Q: The target is a bacterial addiction module toxin of the HicA family.

Target sequence: MSPRLRRLSGREVVRALGSFGFVVISIRGSHARMRRVLPEGSEQNLTIPLHRELDVGTLAAIYRQASQFVPPEQLKPIFYHR

Starting antibody Fv: VH: QVQLQESGPGLVKPSETLSLTCTVSGFIIENHNWHWVRQAPGKGLEWLGVIYPLGSTWYNTPFTSRLTISVDTSKNQFSLKLSSVTAADTAVYYCARMYGTYLDHWGQGTLVTVSS VL: EIVLTQSPDFQSVTPKEKVTITCRASQSVNNWLHWYQQKPDQSPKLLIKHAKTLNSGIPSRFSGSGSGTDFTLTINSLEAEDAATYYCQQSYSALLTFGQGTKLEIK

A: All structures and binding effects here are computed predictions, so experiments might show something different.

Q: Numbering runs sequentially along each chain, with H: and L: marking the antibody's heavy and light chains and no prefix on target residues. What does H:Y52K do in CDR-H2?

A: It ranks worse than the starting design, which remains the baseline, the best design so far. H:Tyr52 rests against Pro77 and Ile78 on a target helix, whereas the lysine variant cannot be placed reliably. A flexible, charged chain is probably a poor substitute for an aromatic ring beside these nonpolar residues.

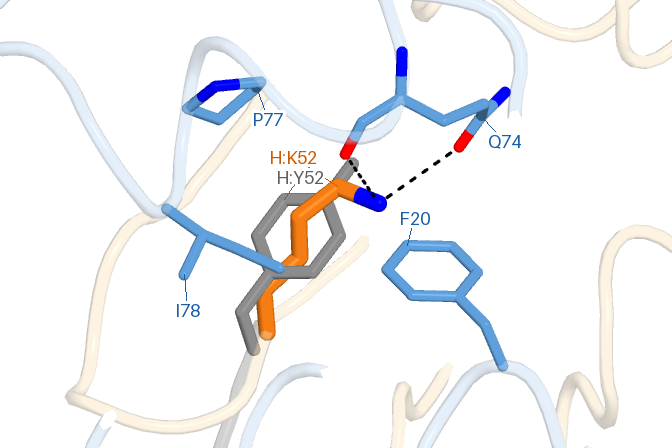
H:Y52K near target Phe20, Gln74, Pro77 and Ile78, with the old side chain in gray, the new one in orange and the target's residues in blue. Dashes in these pictures mark polar contacts in a single prediction; the discussion ignores those that don't recur across predictions.

Q: How does L:S91H fare in CDR-L3?

A: Predicted affinity is far lower, so serine stays. L:Ser91 hydrogen-bonds to Gln74 through its backbone, and the histidine version has no dependable modelled position. Even a backbone contact needs room for the attached side chain, and the larger ring may not fit here.

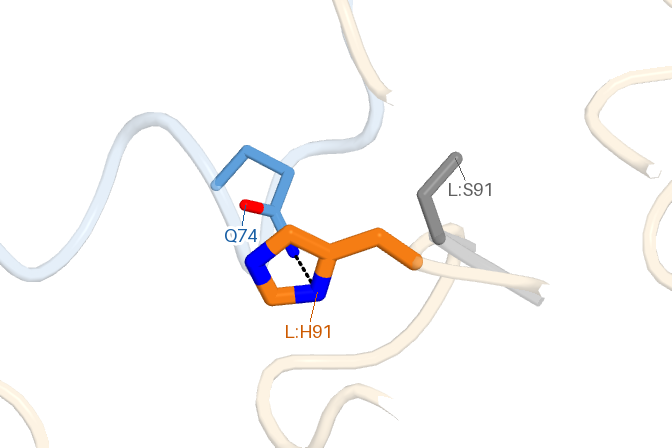
L:S91H beside target Gln74.

Q: What about H:Y99N in CDR-H3?

A: It ranks about the same and is not adopted. H:Tyr99 lies against Gly21 in a target loop, while asparagine makes no consistent contact. The neighboring H:Gly100 also loses its backbone hydrogen bond to Ser19. Neither interaction appears essential in this setting.

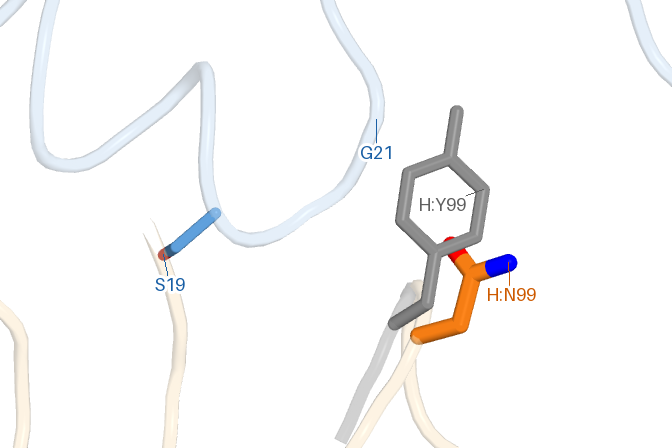
H:Y99N with target Ser19 and Gly21.

Q: And H:N31W, which puts a large ring in CDR-H1?

A: Predicted binding is essentially unchanged, and the baseline keeps asparagine. H:Asn31 only grazes Arg15 and Ser19, while tryptophan settles against Arg15. Aromatic rings often pair well with arginine, but the closer contact brings no clear benefit.

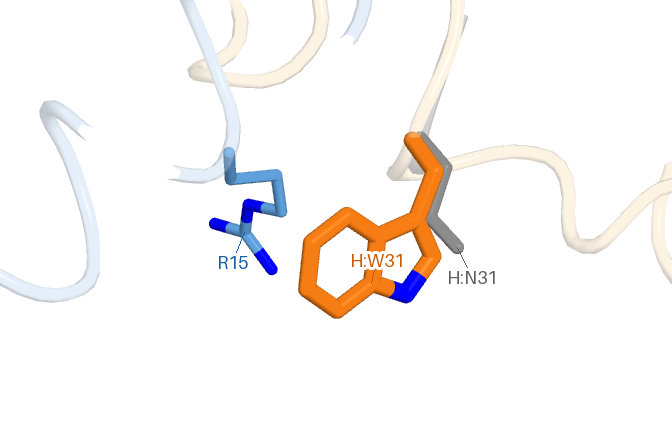
H:N31W next to target Arg15.

Q: Back in CDR-H2, what happens with H:Y52T?

A: This mutation is predicted to weaken binding, so tyrosine is retained. The geometry with threonine is too uncertain to assign contacts. Threonine has a hydroxyl and no charge, like tyrosine, which suggests that the missing feature is the broad ring against Pro77 and Ile78.

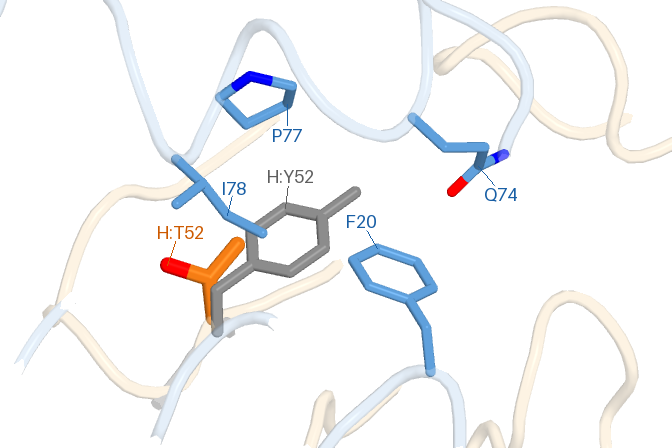
H:Y52T among target Phe20, Gln74, Pro77 and Ile78.

Q: H:G100V adds a side chain in CDR-H3. What is the result?

A: It ranks better and becomes the baseline. H:Gly100 forms a backbone-to-backbone hydrogen bond with Ser19, whereas valine makes only light contact with Ser19, Phe20 and Arg36. Those contacts do not readily explain the gain. Valine may restrict a flexible loop or supply a little nonpolar surface near Phe20.

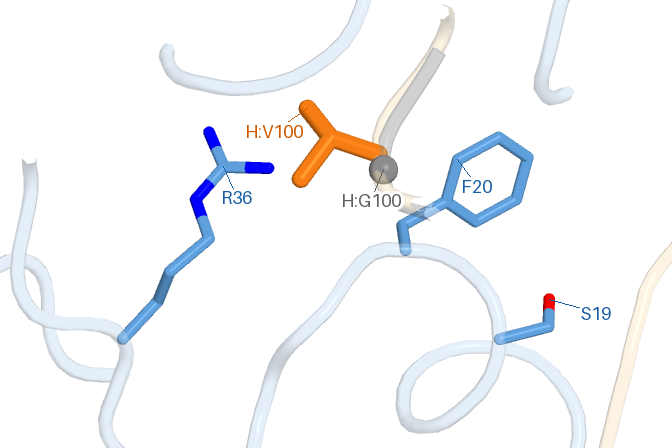
H:G100V with target Ser19, Phe20 and Arg36.

Q: With that valine in place, what does H:E30D do in CDR-H1?

A: The ranking hardly moves, and glutamate stays. H:Glu30 just brushes Arg15, while the shorter aspartate forms a salt bridge with it. The cost of stripping water from the charged groups may cancel their attraction, as often happens on protein surfaces.

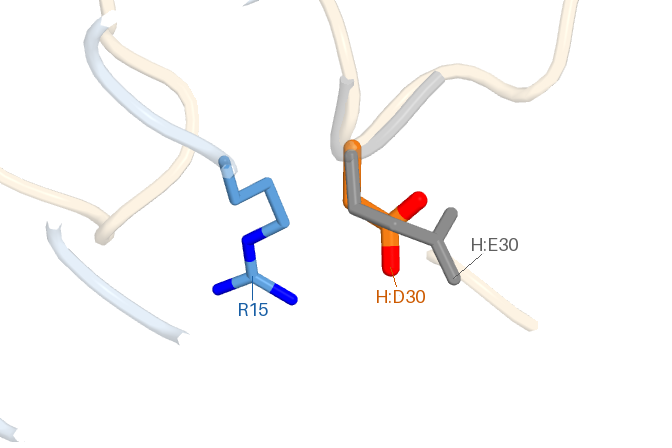
H:E30D beside target Arg15.

Q: How does H:Y52V compare with the baseline?

A: Its predicted affinity is lower, so it is dropped. Valine still sits against Pro77 and Ile78, but its surroundings shift. H:Asn33 loses its hydrogen bond to Ser19, H:Pro53 trades Arg15 for Ala16, and new packing appears between H:Asn31 and Arg15 and between H:Ser56 and Pro77. Nonpolar contact alone seems insufficient, and tyrosine's size and shape may help position the surrounding loops.

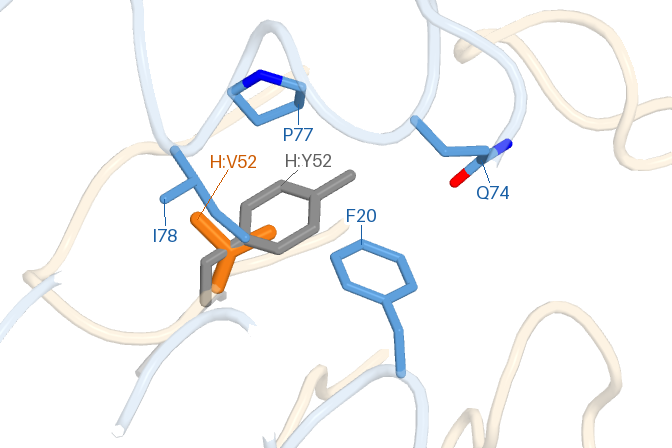
H:Y52V near target Phe20, Gln74, Pro77 and Ile78.

Q: What comes of H:N33Y in CDR-H1?

A: It ranks far worse, leaving the baseline as it is. H:Asn33 hydrogen-bonds to Ser19 on a target helix, but no trustworthy arrangement emerges for tyrosine. A plausible reading is that this spot has too little room for an aromatic ring.

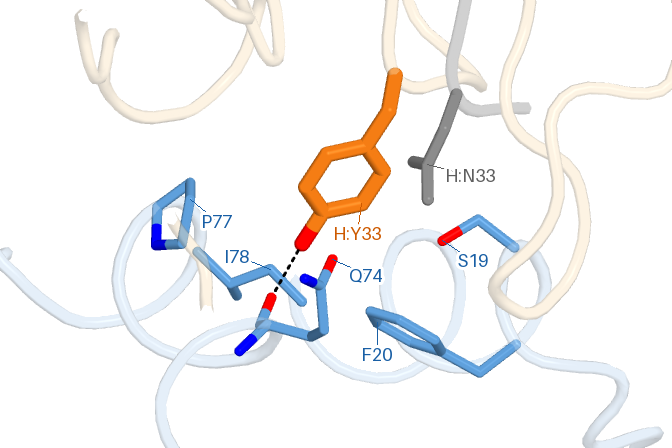
H:N33Y with target Ser19, Phe20, Gln74, Pro77 and Ile78.

Q: L:W32Y exchanges one aromatic residue for another in CDR-L1. How does that round go?

A: Predicted affinity is about level, so tryptophan remains. Both rings lie against Pro71 in a target loop. Tyrosine adds a hydrogen bond to the backbone of Phe69, and L:Tyr92 gains contact with Pro71. Either ring seems to give the proline a suitable flat surface, with no net reward for the additions.

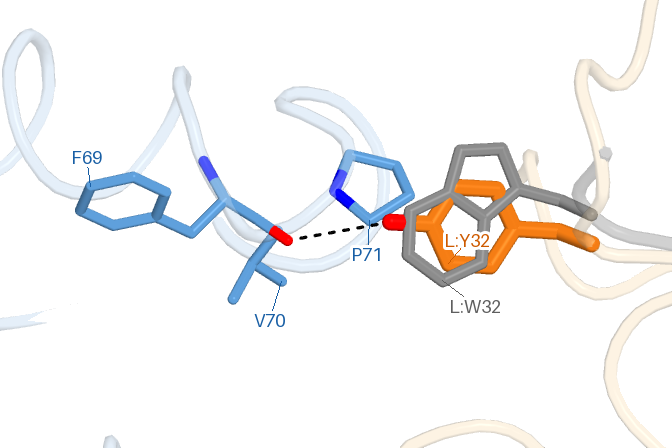
L:W32Y alongside target Phe69, Val70 and Pro71.

Q: What about L:L95T in CDR-L3?

A: It is predicted to strengthen binding and joins H:G100V in the baseline. Neither leucine nor threonine is in sustained contact with the target, so the contacts do not explain this. The smaller, more polar residue might act indirectly, through the shape of the loop or the fit between the antibody chains.

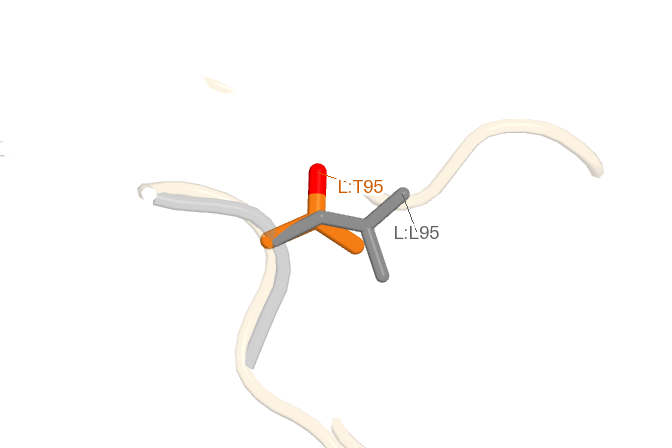
L:L95T, with no target residue close enough to be drawn.

Q: And H:N33S in CDR-H1?

A: This ranks far better and is carried forward. Serine gives up asparagine's hydrogen bond to Ser19 and only skims that residue. Elsewhere, however, H:Tyr52 gains a hydrogen bond to Gln74, H:Val100 forms a backbone-to-backbone bond with Ser19, and H:Pro53 shifts from Arg15 to Ala16. The smaller side chain probably lets neighboring loops sit better against the target, which also fits tyrosine's poor result at this position.

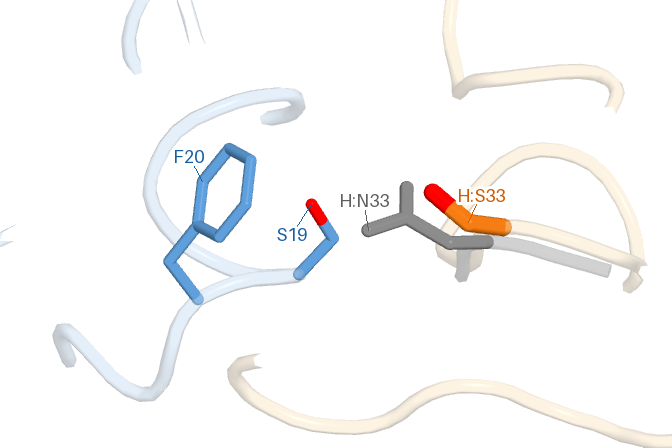
H:N33S near target Ser19 and Phe20.

Q: On this baseline, what is the effect of H:V100Q?

A: Predicted affinity is lower, and valine is kept. H:Val100 now combines its backbone bond to Ser19 with packing against Phe20. Glutamine instead lies against Arg36 on a target strand and hydrogen-bonds to the backbone of Val37. L:Lys49 and L:His50 pick up Pro39 and H:Pro53 regains Arg15, while L:Trp32 loses Val70. The longer, polar side chain appears to trade a useful fit at Ser19 and Phe20 for less valuable contacts.

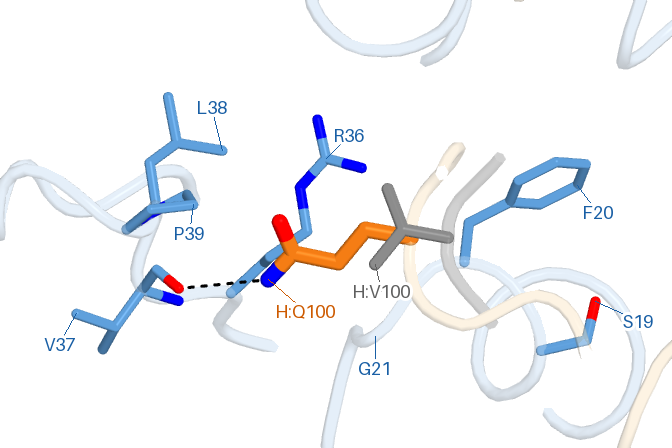
H:V100Q with target Ser19, Phe20, Gly21, Arg36, Val37, Leu38 and Pro39.

Q: What happens when H:Y52G removes that side chain altogether?

A: The design ranks worse, so tyrosine stays. Glycine loses both the hydrogen bond to Gln74 and the packing against Pro77 and Ile78. H:Asn31 also loses a hydrogen bond to Arg15, and H:Pro53 its contact with Ser19. A new bond from the H:Glu30 backbone to Arg15 and contact between H:Leu54 and Ala16 apparently cannot compensate.

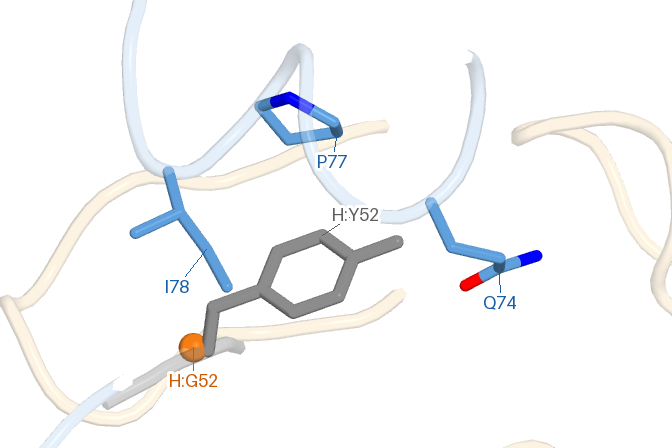
H:Y52G beside target Gln74, Pro77 and Ile78.

Q: How does H:M98Q do in CDR-H3?

A: There is little difference in predicted binding, and methionine remains. H:Met98 sits at the fringe of Ser19 and Gln74, and glutamine is similarly marginal, also brushing Phe20. H:Tyr52 loses its hydrogen bond to Gln74 without a clear penalty, hinting that the tyrosine's ring matters more than that bond.

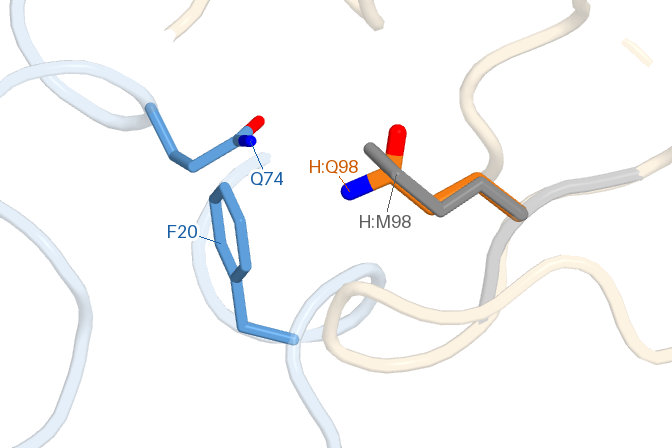
H:M98Q near target Phe20 and Gln74.

Q: H:H32R brings a positive charge into CDR-H1. What follows?

A: It ranks roughly level with the baseline and is not taken up. Arginine makes fuller contact with Ser19 than H:His32 does, while H:Asn31 switches from hydrogen-bonding with Arg15 to simply resting against it. These changes may offset each other, or each may matter little.

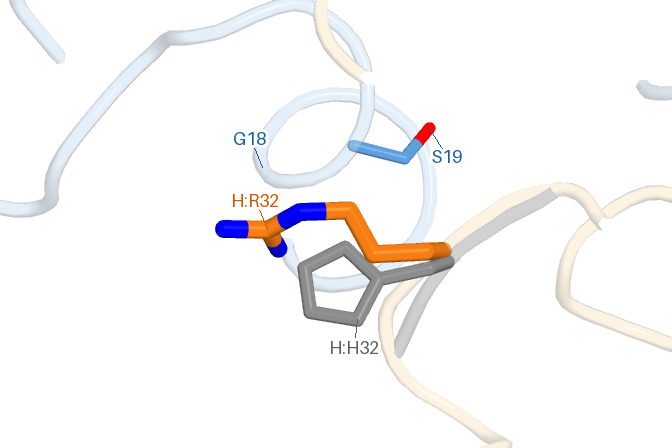
H:H32R with target Gly18 and Ser19.

Q: What does H:N31W do now that the baseline has changed?

A: Again, predicted affinity stays about the same, and asparagine is retained. This time tryptophan replaces a hydrogen bond to Arg15 with packing against it. The backbones of H:Glu30 and H:Pro53 gain hydrogen bonds to Arg15 and H:Leu54 reaches Leu8, while H:Pro53 loses Ala16. Arg15 seems to accept several arrangements about equally.

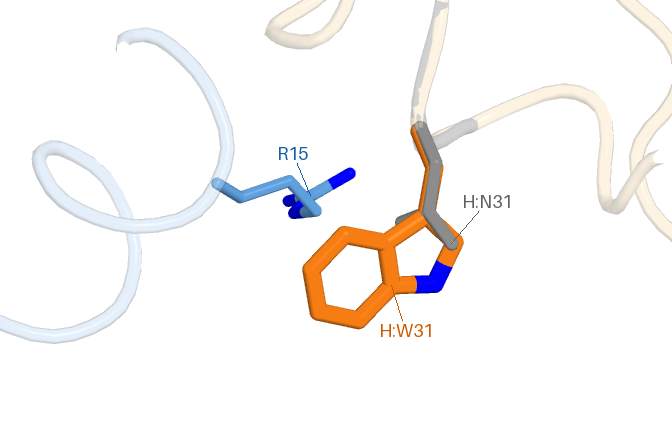
H:N31W alongside target Arg15.

Q: And H:H32Y in the same loop?

A: It leaves the ranking much as it is, so histidine stays. Both rings make only glancing contact with Ser19, although H:Glu30 now leans against Arg15. Together with the arginine result, this suggests a tolerant position.

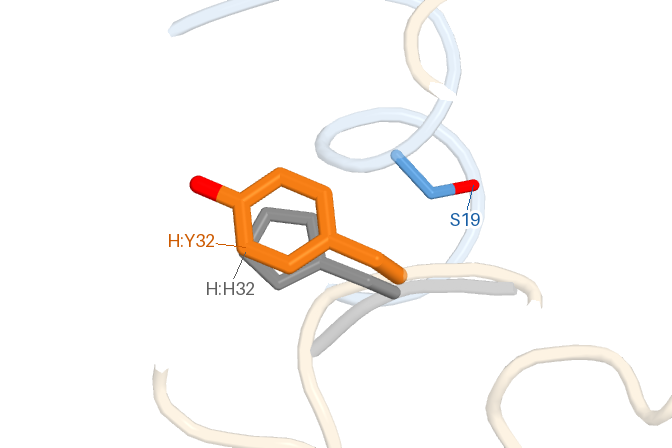
H:H32Y next to target Ser19.

Q: Which design is best overall?

A: The one carrying H:N33S/H:G100V/L:L95T. It ranks far better than the start, and its interface is predicted with confidence.

Its sequence: VH: QVQLQESGPGLVKPSETLSLTCTVSGFIIENHSWHWVRQAPGKGLEWLGVIYPLGSTWYNTPFTSRLTISVDTSKNQFSLKLSSVTAADTAVYYCARMYVTYLDHWGQGTLVTVSS VL: EIVLTQSPDFQSVTPKEKVTITCRASQSVNNWLHWYQQKPDQSPKLLIKHAKTLNSGIPSRFSGSGSGTDFTLTINSLEAEDAATYYCQQSYSATLTFGQGTKLEIK

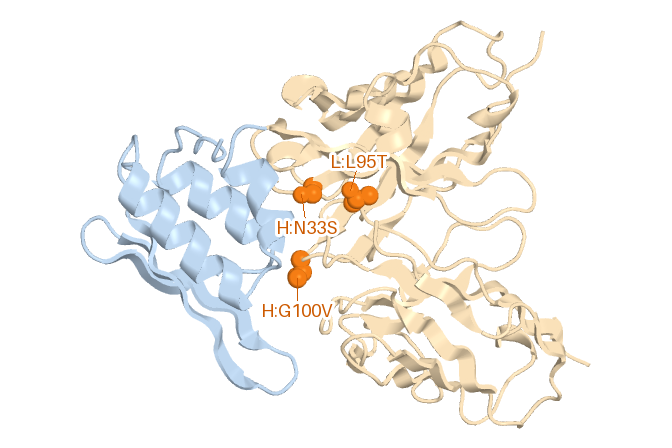
The whole final complex, with the target in pale blue, the antibody in pale orange and the side chains that differ from the start as orange spheres.

Q: What does this target want from a binder?

A: The predictions favor a close fit across the helical patches around Ser19 and Phe20 and around Gln74, Pro77 and Ile78. H:Tyr52 supplies a broad ring for the latter patch and outranks lysine, threonine, valine and glycine. At the former, the preference is for small H:Ser33 and compact, nonpolar H:Val100, whose backbone bonds to Ser19. L:Thr95 is favored over leucine, presumably indirectly.

Around these, L:Trp32 covers Phe69, Val70 and Pro71, and tyrosine does about as well there on an earlier baseline. The backbones of L:Ser91 and L:Ser93 bond to Gln74. H:Ser56 and H:Trp58 meet Pro77, and H:Thr101 lies against Phe20 and Gln74, though no round tests those heavy-chain residues.

The predictions argue most strongly against bulky rings at H:33 and L:91, and also against losing the ring at H:52 or placing a long, polar side chain at H:100. Added contacts with Arg15 bring no clear gain. They favor side chains sized to let the neighboring loops fit, even at the cost of a direct hydrogen bond.